# Side-chain swaps in a nanobody against an eL8/eL30/eS12/Gadd45 domain protein

The target is a ribosomal protein eL8/eL30/eS12/Gadd45 domain-containing protein from Lactobacillales.

Target sequence: MESIDKKKALNLLGMATRARKLISGEEQVLQSIQKEKVNLVICTTNSSENTVKKIKNKCEYYEIPFIQQFTTEEVSQAIGKQRSIIAIADQGFTKSLMKMKGFNDMNE

Starting nanobody, numbered sequentially like the target: EVQLVESGGGLVQPGRSLTLSCAASGFTISDKYMGWYRQAPGKQRELVAAIWGRITFAADSVKGRFTISRDNAKNSIYLQMNSLRPEDTALYYCAAGRRLSGPDYWGQGTQVTVSS

Predicted complex (target, then binder):
């Protein structure tokens, strides 16, 4: 069940990329957060602690959902680029992800 | 300590309305995934509606009848339930967070019973 939801989520990231509704890369994502042009930010689980803190704090300030999910390899394979920081700039794709179990948005 | 406290459940006739409330403490909800789930006897808990940042969602079975909302000043979410049907009868839970296995935190639930 959970592995199926993970596969669906990664496939959706690929679809968002092809639809040009996915922003990737730390600088591009940070700028998009500041412009309030994104609905959801994803950092990979193997992103550095400093990078995660930076992105998460920016998301909290601008009240943008933030999750830490998937390895960099998983995201990179799904979107066709080597990336550890991505953002979804579309309500429809974000709503589809909200239906799926397994995006962690709570800090421990 | 995170706490979610639901209120507003009760017995209502079909076609009527109820508003559920969930007060959160121990964290700020404004950018967090928050959701309403329900569990009918003998069934698995299912997502009814969710709010995450500026995005809301309602399950197909309640779309157009139920509306989730958030009041950041009160650190609370609400579920406005209109045109209630007997199949909406369930224990309704407030939940917070998103992990692969589901929400991290749950309230104790509030019973909604729709019966003539």
């Amino acid at each position: 069940m959970e592995s199926i939801d993970k596969k669906k989520a990664l496939n959706l990231l690929g679809m968002a990329t092809r639809a040009r509704k996915l922003i990737s890369g730390e600088e591009q994502v940070l700028q998009s957060i500041q412009k309030e042009k994104v609905n959801l930010v994803i950092c990979t689980t193997n992103s550095s602690e400093n990078t995660v803190k930076k992105i998460k704090n920016k998301c909290e300030y601008y009240e943008i959902p933030f999750i830490q999910q998937f390895t960099t390899e998983e995201v990179s394979q799904a979107i066709g680029k080597q990336r550890s920081i991505i953002a979804i700039a579309d309500q429809g794709f974000t709503k589809s992800l909200m239906k799926m179990k397994g995006f962690n948005d709570m800090n421990e | 300590e995170v706490q979610l406290v639901e209120s507003g459940g009760g017995l209502v006739q079909p076609g009527r309305s109820l508003t559920l409330s969930c007060a959160a403490s121990g964290f700020t909800i404004s950018d967090k995934y928050m959701g309403w789930y329900r569990q009918a006897p003998g069934k698995q808990r299912e997502l009814v509606a969710a709010i995450w940042g500026r995005i809301t969602f309602a399950a197909d079975s309640v779309k157009g009848r139920f509306t989730i909302s958030r009041d950041n000043a009160k650190n609370s979410i609400y579920l406005q339930m209109n045109s209630l049907r007997p199949e909406d009868t369930a224990l309704y839970y407030c939940a917070a967070g998103r992990r692969l296995s589901g929400p991290d935190y749950w309230g104790q639930g509030t019973q909604v019973t729709v019966s003539s």

All structures and binding effects described here are computed, not measured.

## R54D + G97M

The first candidate, R54D + G97M, is predicted to impair binding severely. In the starting nanobody, R54 in CDR2 forms a salt bridge with target E36, while G97 in CDR3 makes no lasting contact. Aspartate would turn that attraction into repulsion, but the candidate cannot be placed reliably on the target, and either swap could be responsible.

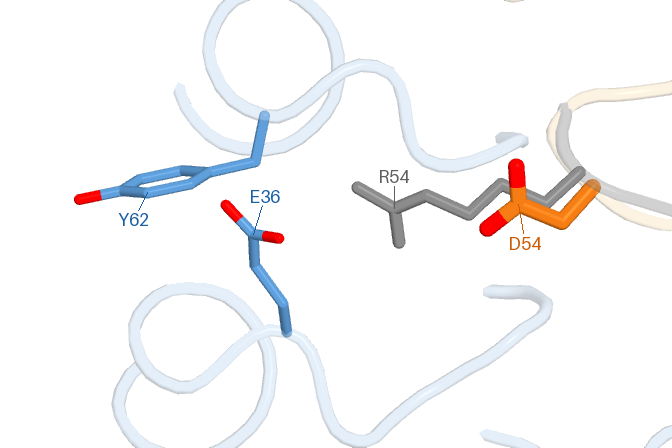
R54D overlaid on the earlier pose near target E36 and Y62, with the old side chain gray, the new one orange and target residues blue. In every panel, a dashed line is a polar contact in that particular model; a bond that most other predictions lack is treated as absent in the text.

## I55H

With I55H, the modelled interaction gets much weaker. The binder's I55, in CDR2, lies against target N39, Q91, T94, K95 and M98, a mostly helical patch. No dependable pose emerges with histidine, whose flat, polar ring probably fits poorly where an aliphatic side chain sat.

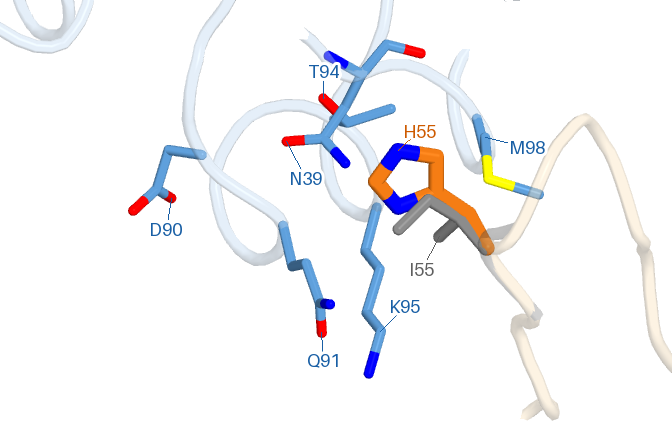
I55H overlaid on the earlier pose among target N39, Q91, T94, K95 and M98.

## G53L

G53L is expected to reduce affinity sharply. This CDR2 glycine just grazes target E63 and P65. Leucine may crowd them or strain a turn that needs glycine's flexibility, though the candidate's placement is too uncertain to tell.

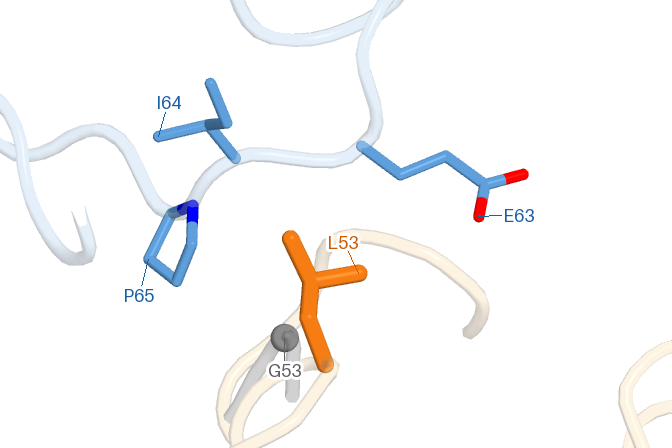
G53L overlaid on the earlier pose beside target E63, I64 and P65.

## D31R + I51W + F57W

Together, D31R + I51W + F57W are predicted to impair binding. Beforehand, D31 in CDR1 sits near the like-charged target E60, while in CDR2, I51 brushes target M98 and F57 rests on target K99. Arginine should relieve the repulsion, so the bulky tryptophans are plausible culprits, but no trustworthy pose confirms this.

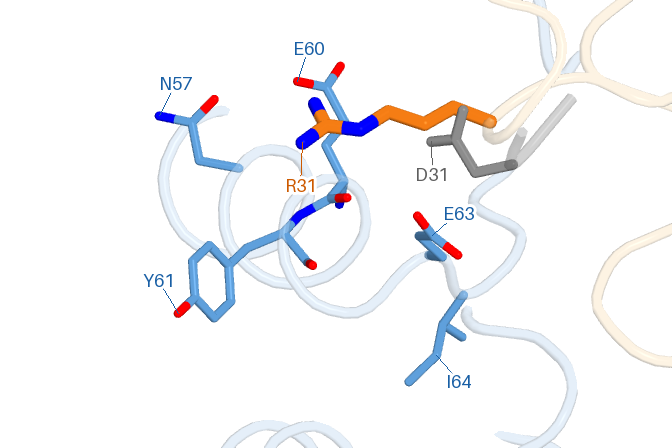
D31R overlaid on the earlier pose near target E60, Y61 and E63.

## Y33F + R54F + R99L

The modelled interaction becomes far weaker with Y33F + R54F + R99L. The binder's Y33 and R99 start with only glancing contacts, to target M98 and F103 respectively, whereas R54 pairs with target E36. Losing that salt bridge may matter most, but the swaps come together and the new binding mode is unresolved.

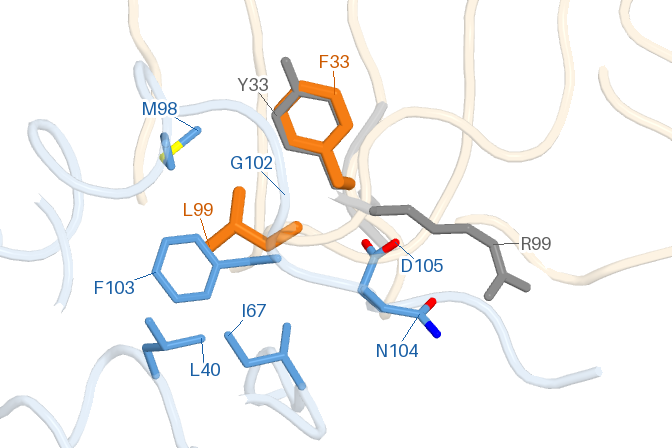
R99L and Y33F overlaid on the earlier pose near target I67, M98 and F103.

## R54Y

On its own, R54Y is expected to reduce affinity greatly. Tyrosine cannot replace the salt bridge to target E36, and again no convincing pose results. Every candidate lacking R54 fares badly, which suggests its positive charge helps seat the starting design. That design remains the running best.

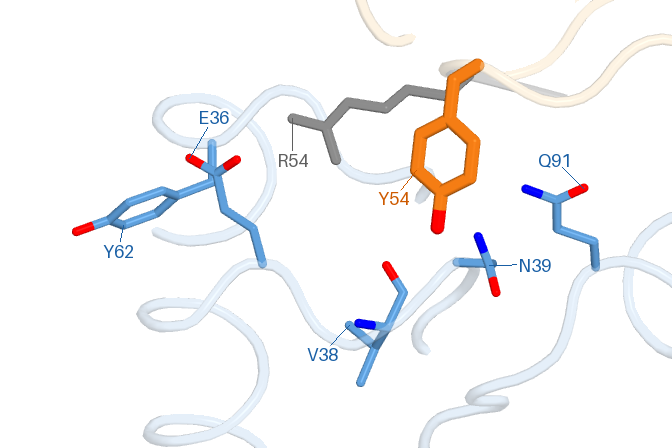
R54Y overlaid on the earlier pose near target E36, N39 and Y62.

## R98L

R98L is predicted to improve binding and becomes the running best. Arginine at this CDR3 position has no stable partner, while leucine lightly meets target I67, Q68 and K101. Such faint contacts hardly explain the gain; removing a positive charge near target K101, or letting the loop settle differently, may contribute.

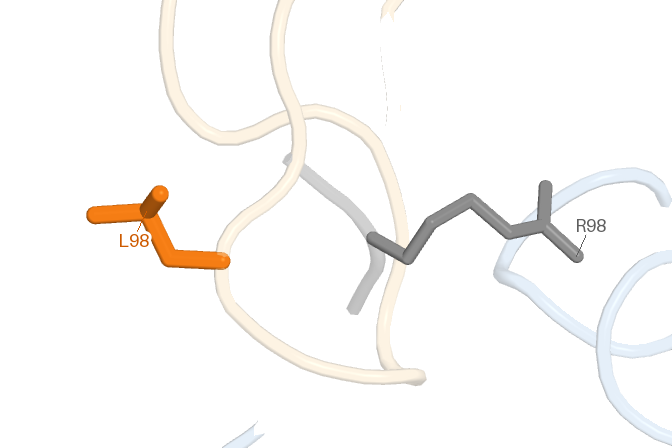
R98L with the old binder overlaid on the new pose and no target residue near enough to draw.

## D31N + S101D

Adding D31N + S101D makes the modelled interaction stronger, and both swaps are carried forward. The binder's D31 lies against target C59, E60 and F66, with a backbone hydrogen bond to F66 but its charge close to that of E60. Neutral N31 instead contacts target E60, E63 and I64, hydrogen bonding to the I64 backbone. In CDR3, D101 turns serine's light touch on target Q69 into a hydrogen bond.

Elsewhere, a like-charge encounter between binder K32 and target K56 disappears, as does a salt bridge between binder R54 and target E63. Less repulsion and new hydrogen bonds could explain the gain, but neither swap can be credited alone.

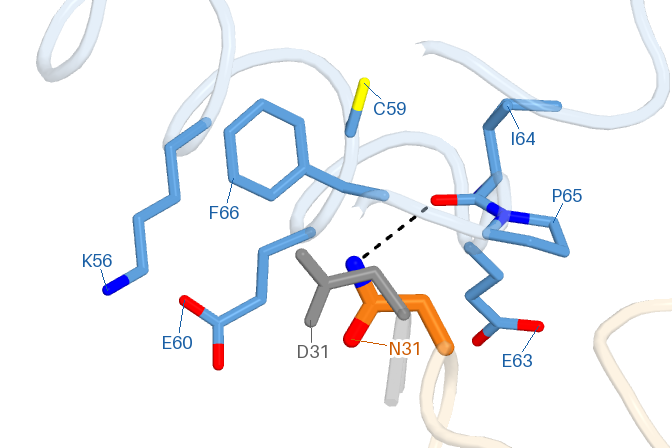
D31N beside target C59, E60, E63, I64 and F66.

## F57A

F57A is expected to reduce affinity. The phenylalanine ring leans on target K99, whereas alanine scarcely reaches target M98 and K99. Binder W52 gains contact with target F103, and the G102 residues of the two chains form a backbone hydrogen bond, but these apparently do not make up for the missing ring.

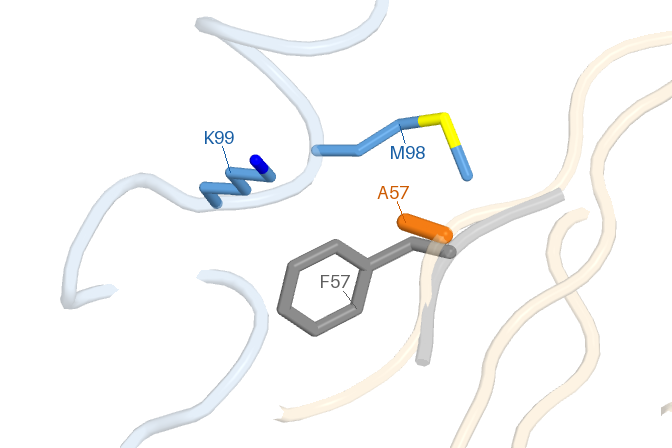
F57A beside target M98 and K99.

## S30L

S30L is predicted to impair binding substantially. Both serine and leucine at this CDR1 position contact target E63, but the hydrogen bond from binder N72 to that glutamate is lost. A greasy side chain may be depriving the carboxylate of polar company. More distant contacts shift too: binder L100 loses its backbone hydrogen bond to target Q69 and its contact with target L97, while binder Y37 picks up target N104.

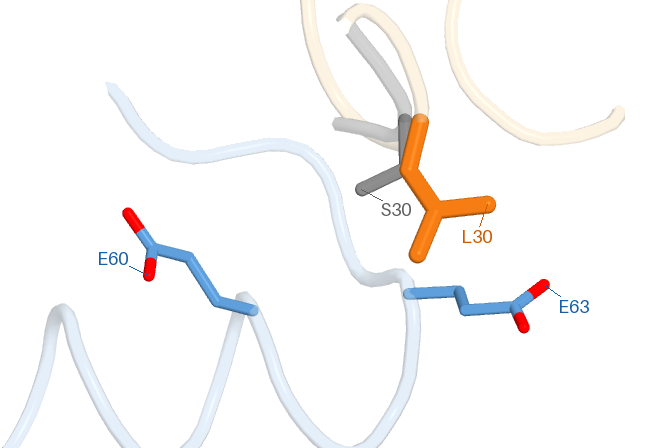
S30L near target E60 and E63.

## L100I

The modelled interaction gets weaker with L100I. Either residue in CDR3 nestles among target I67, Q69, F70, L97 and F103 and keeps the backbone hydrogen bond to Q69, so the contacts do not explain the loss. Isoleucine's branch next to the backbone may suit this largely hydrophobic site less well.

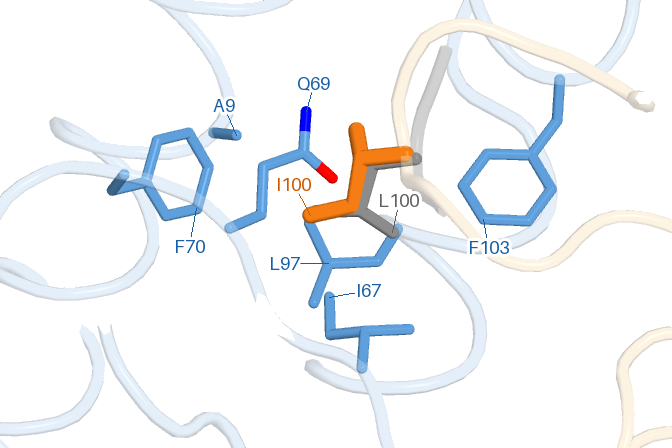
L100I among target I67, Q69, F70, L97 and F103.

## N31T

N31T leaves predicted binding essentially unchanged, so the running best keeps N31. Asparagine's hydrogen bond to the backbone of target I64 gives way to one between the T31 and target F66 backbones, seemingly an even trade. Both residues touch target E60 without bringing a negative charge to it.

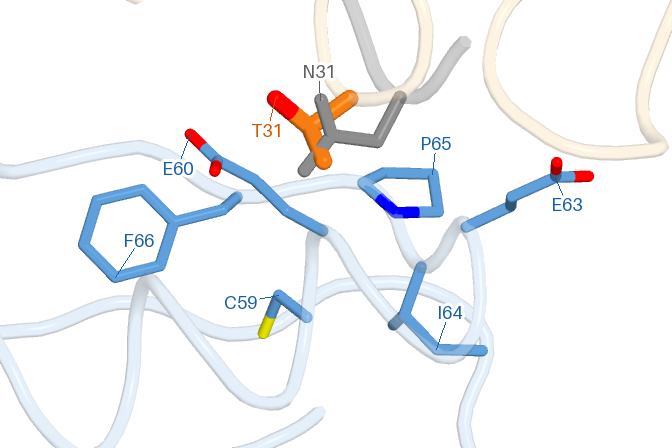
N31T beside target C59, E60, I64, P65 and F66.

## I55V + L98V + R99G

The combination I55V + L98V + R99G is expected to enhance affinity and becomes the running best. V55 retains isoleucine's contacts with target Q91, T94, K95 and M98 and adds N39. In CDR3, V98 only skims target F66 and I67, and G99 stays loosely near target I67, Q69 and F103, much as their predecessors do. Smaller side chains may let the loops seat more comfortably, but each swap's share is unknown.

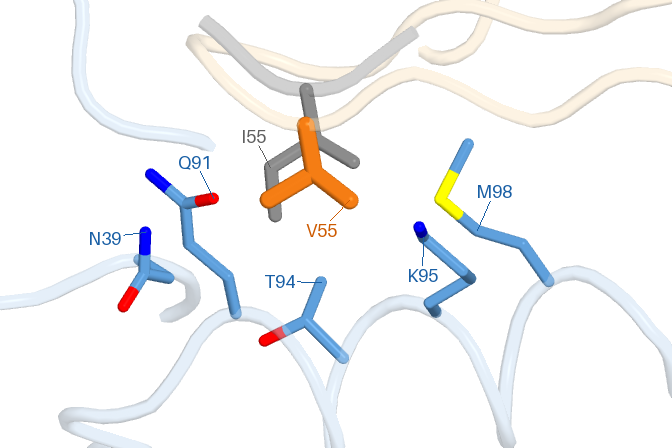
I55V among target N39, Q91, T94, K95 and M98.

## S30R + W52L

S30R + W52L is predicted to impair binding. R30 adds a salt bridge to serine's contact with target E63. In CDR2, however, W52 spans target L40, P65, I67 and M98, and leucine no longer reaches I67. Binder Y33 also leaves target M98, and binder N31 and Y37 lose their hydrogen bonds to the target backbone. These losses appear to outweigh the new charge pair.

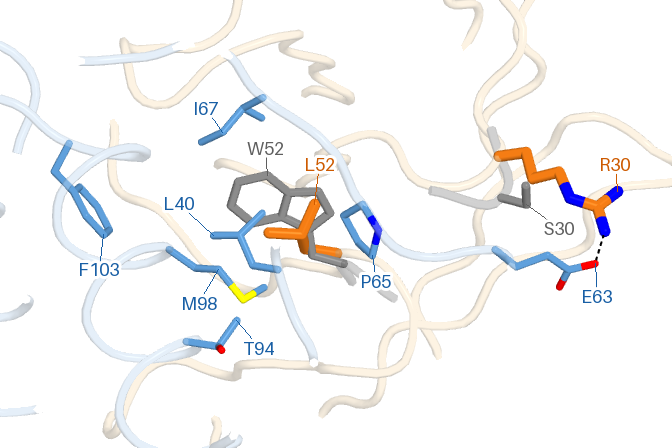
W52L and S30R with target L40, E63, P65, I67 and M98.

## W52L

With W52L alone, the modelled interaction is far weaker than in the running best. Leucine again misses target I67, binder N31 lets go of target I64, and binder Y33 loses target M98. New contacts from binder Y37 and D101 do not rescue it. The broad indole seems to cover the hydrophobic patch while holding its neighbours in place. The milder loss in the preceding candidate suggests that S30R partly compensates, perhaps through its salt bridge.

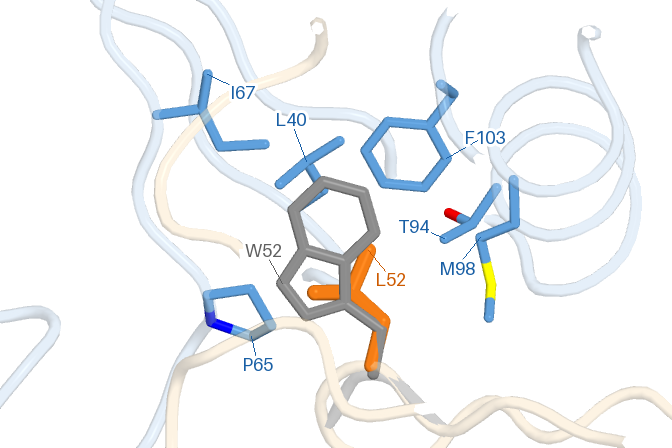
W52L against target L40, P65, I67 and M98.

## Y33F + T56R

Expected affinity holds about level with Y33F + T56R, and neither swap is kept. Both rings at binder position 33 contact target M98 and F103, suggesting that the hydroxyl is dispensable, while R56, like threonine, only grazes target K95. Binder W52 and F57 gain contacts with target F103 and M98 respectively, but binder P103 loses target M106.

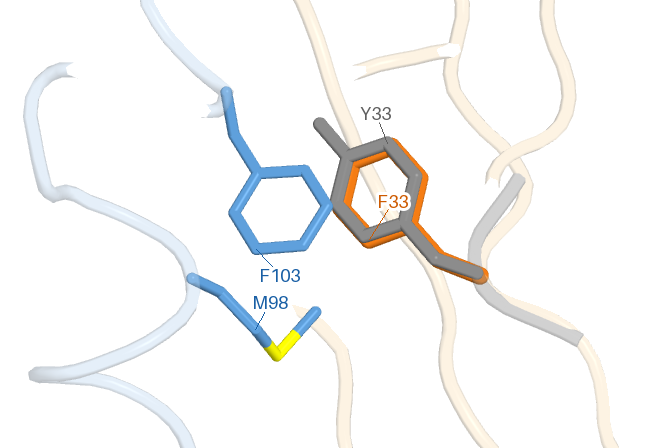
Y33F beside target M98 and F103.

## What the target asks of a binder

The best design overall carries D31N + I55V + R98V + R99G + S101D. It is predicted to bind far better than the start, with a confidently modelled interface.

Final sequence: EVQLVESGGGLVQPGRSLTLSCAASGFTISNKYMGWYRQAPGKQRELVAAIWGRVTFAADSVKGRFTISRDNAKNSIYLQMNSLRPEDTALYYCAAGVGLDGPDYWGQGTQVTVSS

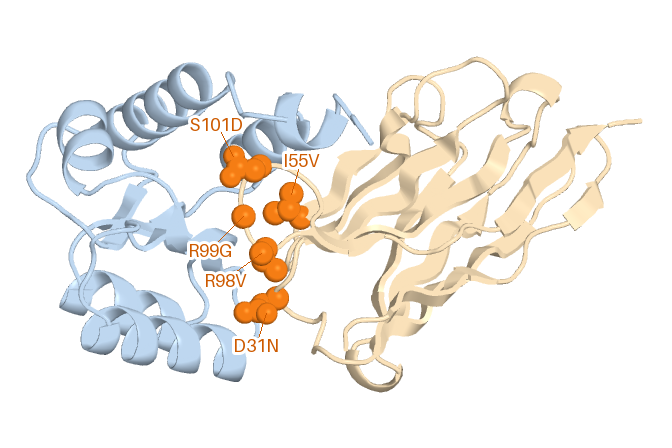
The whole final complex, with the target pale blue, the binder pale orange and side chains that differ from the start as orange spheres.

The predictions favor a hydrophobic core with closely matched shapes: binder W52 over target L40, P65, I67 and M98, and binder L100 against target I67, F70 and F103. Around it, they favor aromatic rings at binder positions 33 and 57, facing target M98 and K99 respectively, and valine or isoleucine at 55 against the helix bearing target T94 and K95. Binder Y37, L47, P103 and W106 extend the interface over target F103, N104 and M106.

At the polar edges, the preferred arrangement has neutral asparagine or threonine at binder position 31, polar S30 and N72 beside target E63, and D101 hydrogen bonding to target Q69. Small, uncharged residues suit binder positions 98 and 99, although these are tested only in combination. Binder R54 is worth keeping, even though its salt bridge is not among the final design's main contacts.

The predictions argue against shrinking the binder's W52 or F57, placing leucine at 30 or 53, putting histidine at 55, or moving the branch of L100.